The target is a LytTR family DNA-binding domain-containing protein from Bacillales.

Target sequence: MEVKIALLGTEKSLITNAGYNIESILKSQFDNIYISLFVDSNLLINDILSFDIIAISDEIFSVELPRLQEIILKYPQSIEKGSRIVLTNLKHPLKKSTVEKWAQQLEINGEIISIPIKKGLKDERARDIVYFEYLNRKVYVRTSRNYYETSLKSIKEAKEKVGNLNYFEIPYVSYVVNLLWVESIQSRDILMKDGNFIPLSQKKAHLFRRTFKGFLSSLH

Starting binder sequence: GKSKLEIEEEILEKIIEILTKRYQYLVKKTKSDNKDLTITIISNPGKEPTVEVEENTEGKSPEEIEKIKVLVLIVAALTKLQWVRYLLAQ

Backbone model:
């Protein structure tokens, strides 16, 4: 079980100490704890959808509240991730019960997809995969944090890797997209939540729109 | 002429701005090092966000408790208004 945590504060030394405290508390519940430290909210915002828990110092939250709320609430509302945004004092040790409650009911163990690469397999959470693309005779994968070449031979193989999941679809012959990452469907393009545009073929547009609408309805 | 939707969006944005400024004022004025206050905003895909509060009011004055309640209400209100803004943008 893994958890990815972002800490945003005013001073790196203070949030470093908070990071050690949080890691110590959660170590008995998770095999891997990844803590990213931010003192620049713009850097956090660029990567914000990759985190399960986003802990923000109450001092910084007062200055950037409208921007952070808009971005955080908008993106996670369309993702079945259940991200938690926590406003708390990061200058002193946090109570064990408080930190443990952050992880409560968090669905961390999503489907893991083993993606073949030249040197073996790379494990990705399915919910972190944004899209696969065929480019220059190779299949690449874009995740919430990385973009890299796979050893997959075709988009068909990429679709087969994720085919038991109901949120991956093909809008165009060279793409498999994660519906969780779709922001909007336009006339000839799909805007992804990470800012990328994916082509939408005329032949597939009607069915893809219906599939996406059905998917959104299933989220409740 | 503005449409009804455009008027609703403008009103919403003004309310968000007012509450944001009020929140910023209250945080700055209290200089709150509230080590016992945690506000958790939980994103729910396709649903309204959930706001949870953990606080220890033991040993605090009625004025301190009231200020904390106002801060929590403003955060909860802003969270719901951001959700409404998101719905209007669909």

All structures and binding outcomes described here were predicted by computation, and none was measured.

Round 1 made the binder substitutions I39W and I41V, which were expected to leave affinity about unchanged. Both positions lay on the binder's first strand and kept their backbone hydrogen bonds to target L87 and I85, although the pose shifted. Such bonds do not directly involve side chains, which may explain the tolerance. The starting design was retained.

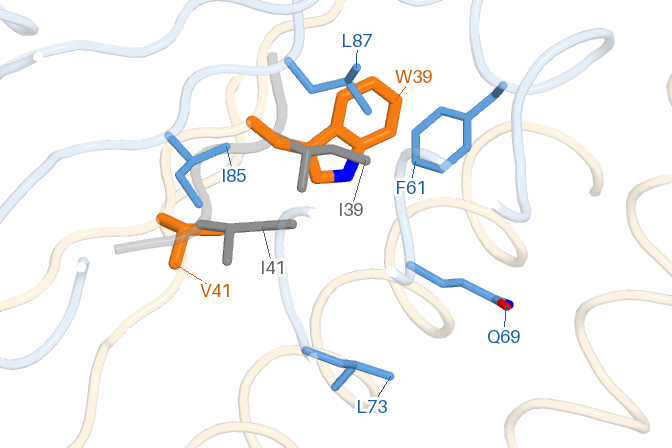
Binder substitutions I39W and I41V are shown near target I85 and L87, with old side chains gray, new ones orange and target residues blue. Here and below, any dashes link polar atoms that lie close in one sampled model; the text follows the consensus of the predictions, so the two can differ.

Round 2 paired I39A with Q82L and was expected to reduce affinity. Binder I39 had rested against target L87, and binder Q82, on the third helix, against target Q69, E70 and L73. The variant could not be placed reliably on the target, so its contacts offered no explanation. Neither substitution was kept.

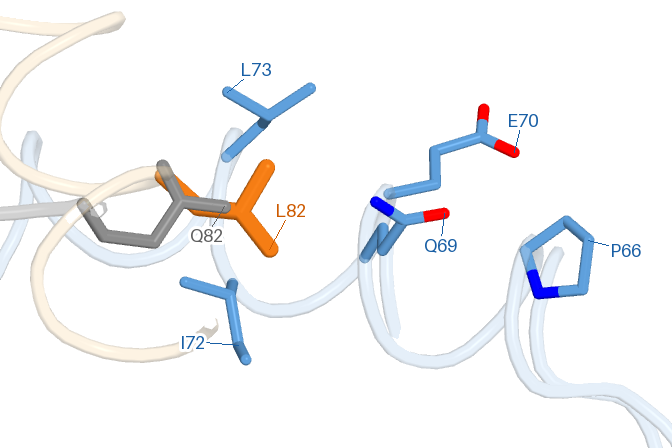
Binder Q82L is shown with target Q69, E70 and L73.

In round 3, E8I was expected to enhance affinity. This position on the binder's first helix had no consistent contact with the target as either glutamate or isoleucine, and binder Y23 lost its packing against target L65. The contacts therefore did not explain the gain. The variant became the best design so far.

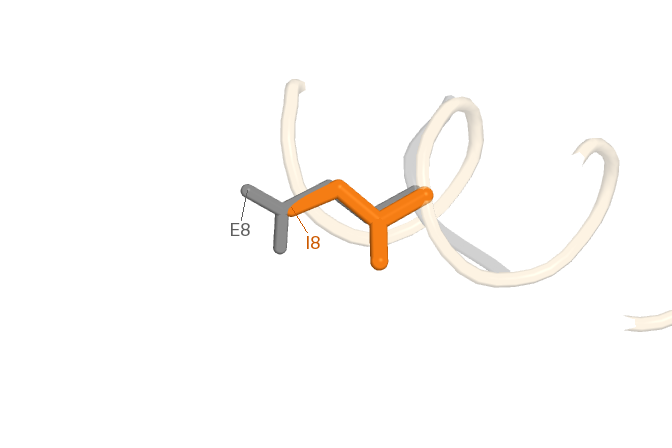
Binder E8I is shown with the old binder overlaid on the new pose and no target residue close enough to draw.

Round 4 added K28D and Q82W, and the expected affinity rose again. Position 28, on the binder's second helix, stayed out of the interface. Binder Q82 had touched target Q69, whereas in the shifted pose W82 lay against target L73, Y75, P76 and I79 and hydrogen-bonded to the Y75 backbone. An indole ring offers both a broad nonpolar face and a hydrogen-bond donor, so it was the likelier contributor, though it was not tested alone. Binder T20 and N34 also gained hydrogen bonds to target Q69 and D58, respectively. Both substitutions were carried forward.

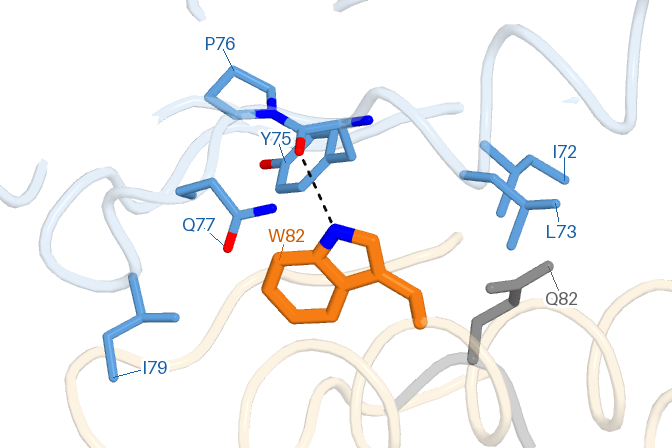
Binder Q82W is shown with target L73, Y75, P76 and I79, with the old binder overlaid on the new pose.

N34Y, in round 5, was expected to reduce affinity sharply. Binder N34, in a loop, had hydrogen-bonded to target D58 through both its backbone and its side chain. Tyrosine merely leaned against D58, and the pose moved. A compact amide probably suited that carboxylate better than a bulky ring, and the asparagine was retained.

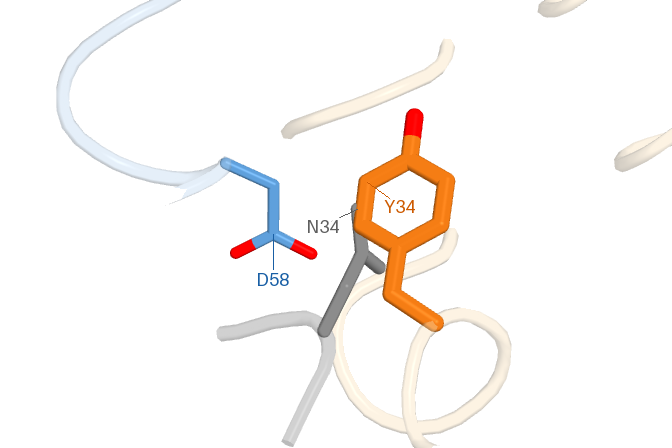
Binder N34Y is shown beside target D58.

Round 6 introduced I39Y and I42Y into the binder's first strand, with a large expected loss of affinity. The tyrosines kept the isoleucines' contacts with target L87 and R84, but the binder shifted and its E54 lost a salt bridge to target K101. The rings may together have disturbed the seating of the strand, although bulk at 39 had been tolerated in round 1. The pair was discarded.

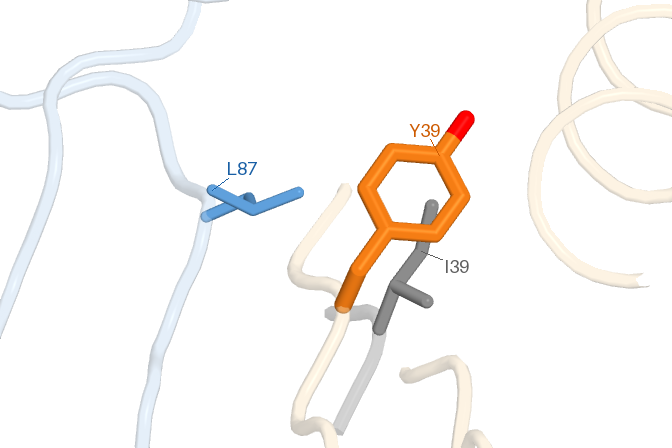
Binder I39Y is shown beside target L87, with the old binder overlaid on the new pose.

With I16R and P45N in round 7, the expected affinity fell steeply. Binder I16, on the first helix, had only grazed target Q69, and arginine found no lasting partner. In a binder loop, P45 had brushed target I79, while N45 settled against target K81. The pose changed, and binder T20 and N34 lost their hydrogen bonds to target Q69 and D58. Losing the proline's rigidity or the isoleucine's nonpolar bulk may have altered the binder's shape. Both substitutions were dropped.

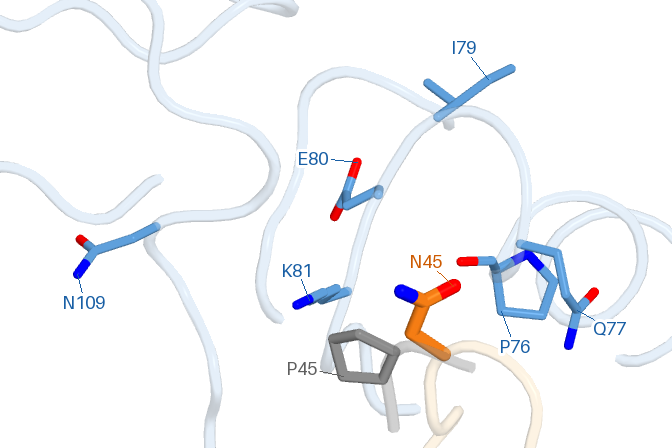
Binder P45N is shown with target I79, E80 and K81.

Round 8 combined E54Q with I74N, which were expected to reduce affinity greatly. Binder E54, on the second strand, had formed a hydrogen bond with target T98 and a salt bridge with target K101. Binder I74, on the third helix, had packed against target L65. Neither replacement held a contact in the altered pose. Removing a complementary charge and making a nonpolar contact polar were both plausible costs, and the best design so far stood.

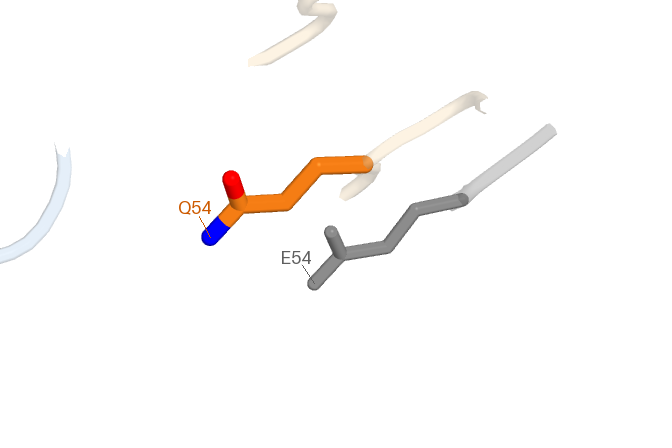
Binder E54Q is shown with the old binder overlaid on the new pose and no target residue close enough to draw.

In round 9, T20I and L71K were expected to enhance affinity greatly. On the binder's first helix, I20 gave up the threonine's hydrogen bond to target Q69 but stayed against target L65. On the third helix, K71 preserved the leucine's packing on target F61, reached target L87 and formed a salt bridge with target D58, while binder N34 lost its side-chain bond to D58. Lysine seemed well suited here, since its hydrocarbon stem can cover nonpolar surface while its charged tip meets an acid. The pair shared the credit and entered the best design so far.

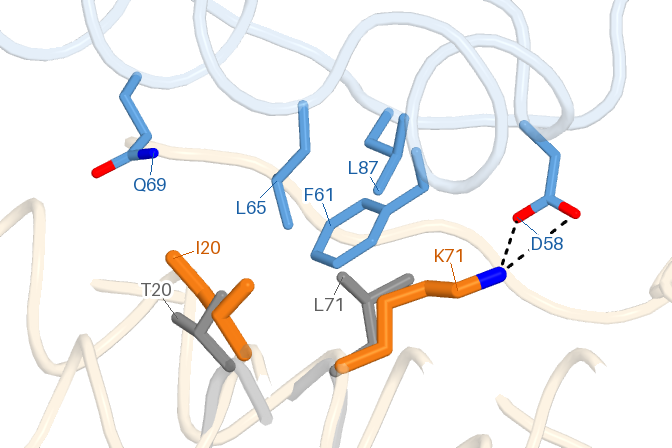
Binder L71K and T20I are shown with target D58, F61, L65, Q69 and L87.

Round 10 tested S32A with L78Y and gave a large drop in expected affinity. Binder loop position 32 had no stable target contact before or after. Binder L78, on the third helix, had fitted against target Q69, I72 and L73, but tyrosine lost L73, and binder S43 lost a backbone hydrogen bond to target G82. The larger ring may have fitted poorly enough to disturb the binder's strand. Neither change was adopted.

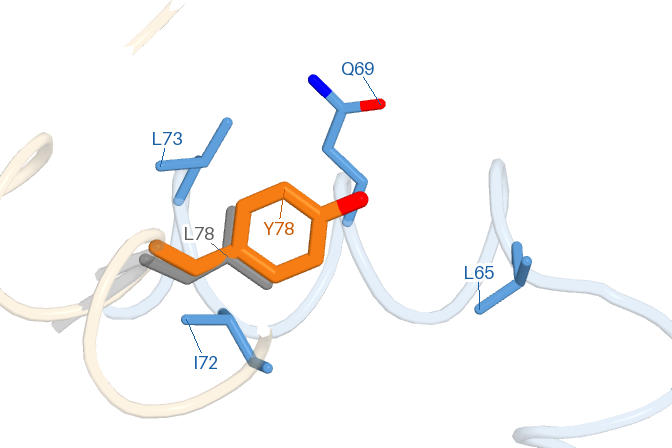
Binder L78Y is shown with target L65, Q69, I72 and L73.

I39F and E54Y followed in round 11 and were expected to reduce affinity severely. Binder F39 maintained the contacts with target L87, but binder Y54 exchanged the glutamate's hydrogen bond to target T98 for a glancing touch on target K95. Binder S43 again lost its backbone bond to target G82. Together with round 8, this suggested a preference for glutamate at 54, although neither round isolated it. The variant was set aside.

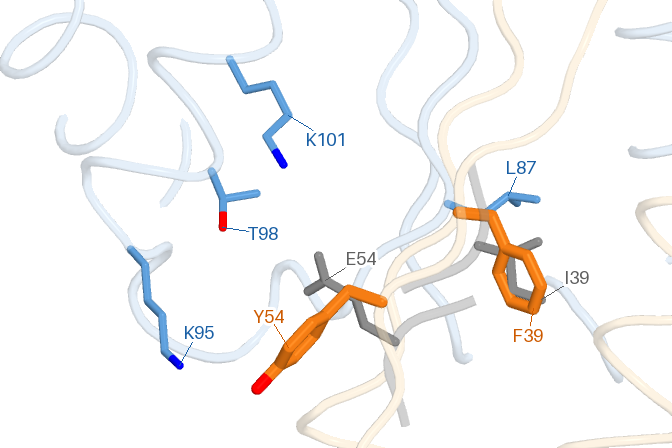
Binder I39F and E54Y are shown with target L87, K95, T98 and K101.

Round 12 brought I39F and L78Y together, and a much lower affinity was expected. Binder F39 still met target L87, while binder Y78 lay against target L65 and Q69, having lost I72 and L73 as the pose shifted. Both variants containing Y78 had given up L73, consistent with a site better shaped for leucine, though a cost from F39 could not be excluded. The round 9 design remained in place.

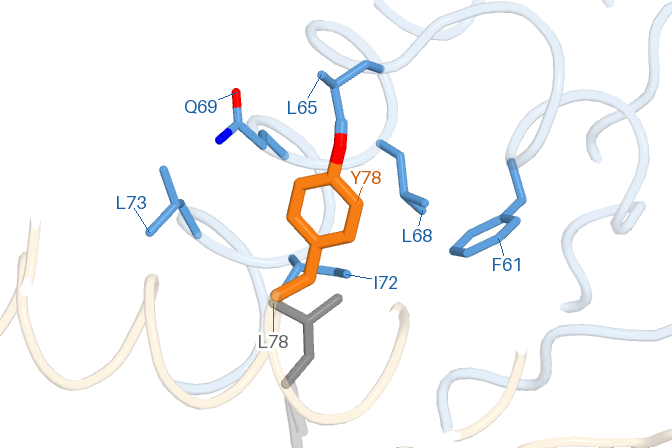
Binder L78Y is shown with target L65, Q69, I72 and L73.

In round 13, I42A alone was expected to reduce affinity. Binder I42 had packed against target G82, whereas alanine touched target R84 instead, and binder P45 lost contact with target S78. Isoleucine favors strand conformations and has moderate bulk, which might explain why it fared better than alanine here or tyrosine in the round 6 pair. It was retained.

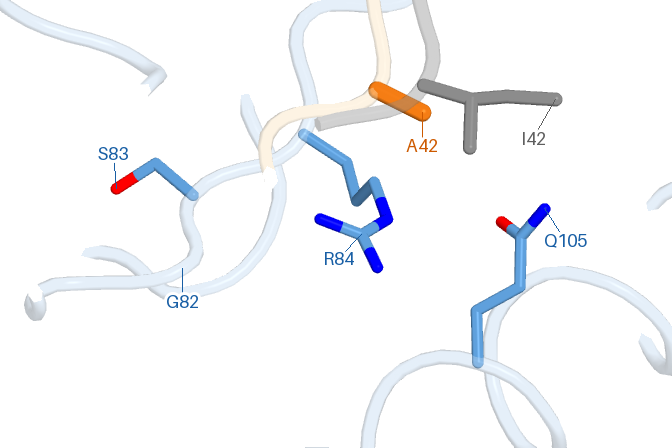
Binder I42A is shown with target G82, S83 and R84.

Round 14 made the substitution Y23P, for an expected gain in affinity. Binder Y23, on the second helix, had packed on target F61 and hydrogen-bonded to target S62, and proline did neither. However, binder I20, L26 and T30 gained packing against target P66, L65 and F61, respectively. Proline often bends or interrupts a helix, so it may have helped indirectly by repositioning its neighbors. This variant became the best design so far.

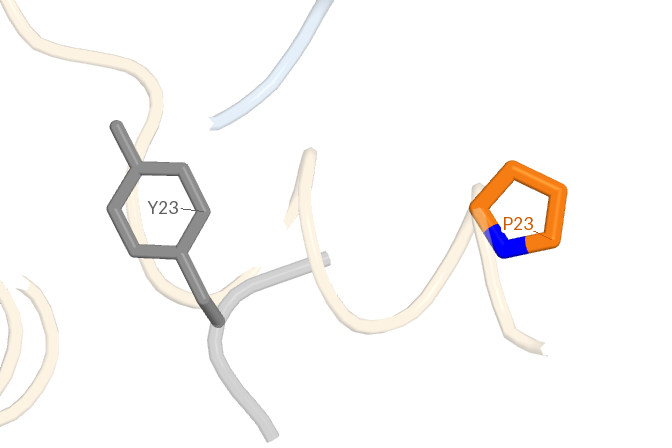
Binder Y23P is shown with the old binder overlaid on the new pose and no target residue close enough to draw.

For D33L, in round 15, the expected result was a steep reduction in affinity. Binder D33, in a loop, had hydrogen-bonded to target N89 and H92. Leucine's side chain cannot form such bonds, and it made no lasting contact. The pose shifted and the packing gained in round 14 disappeared, suggesting that the aspartate had anchored this region. The substitution was rejected.

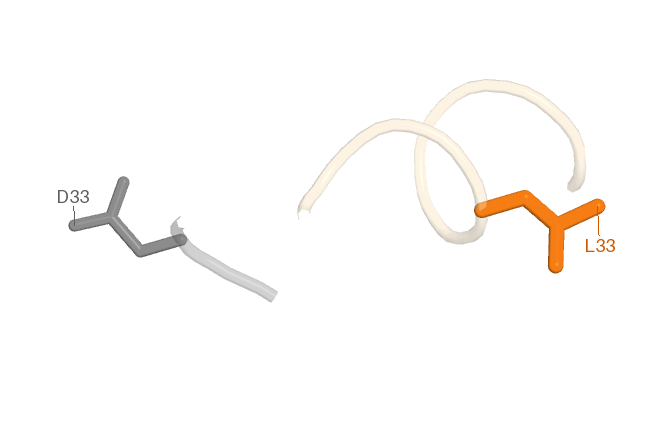
Binder D33L is shown with the old binder overlaid on the new pose and no target residue close enough to draw.

The best design overall came from round 14 and carried E8I, T20I, Y23P, K28D, L71K and Q82W. Its interface was modelled with confidence, and its expected affinity was far above that of the starting design.

Final binder sequence: GKSKLEIIEEILEKIIEILIKRPQYLVDKTKSDNKDLTITIISNPGKEPTVEVEENTEGKSPEEIEKIKVKVLIVAALTKLWWVRYLLAQ

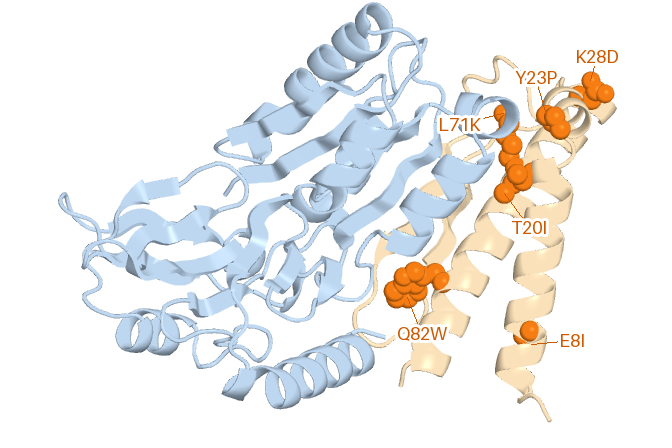
The whole final complex is shown with the target pale blue, the binder pale orange and side chains that differ from the start as orange spheres.

The predictions favored a binder whose first strand paired with the target backbone, joining binder I39, I41 and S43 to target L87, I85, S83 and G82, with isoleucine at binder position 42. Beside this strand, they favored nonpolar cover for the target's helical face: binder I20 and L26 on target L65, binder I74 and V75 on target F61, binder L78 on target L68 and I72, and the broad ring of binder W82 on target L73. Proline at binder position 23 appeared to help without touching the target.

The favored polar partners were binder D33 for target N89 and H92, binder K71 for target D58 and binder E54 for target T98, with a compact asparagine at binder position 34. The single substitutions argued against leucine at binder position 33, tyrosine at 34 and alanine at 42. Less directly, the paired ones argued against tyrosine at 78, a polar residue at 74, loss of the acid at 54 and aromatic additions that brought no better fit.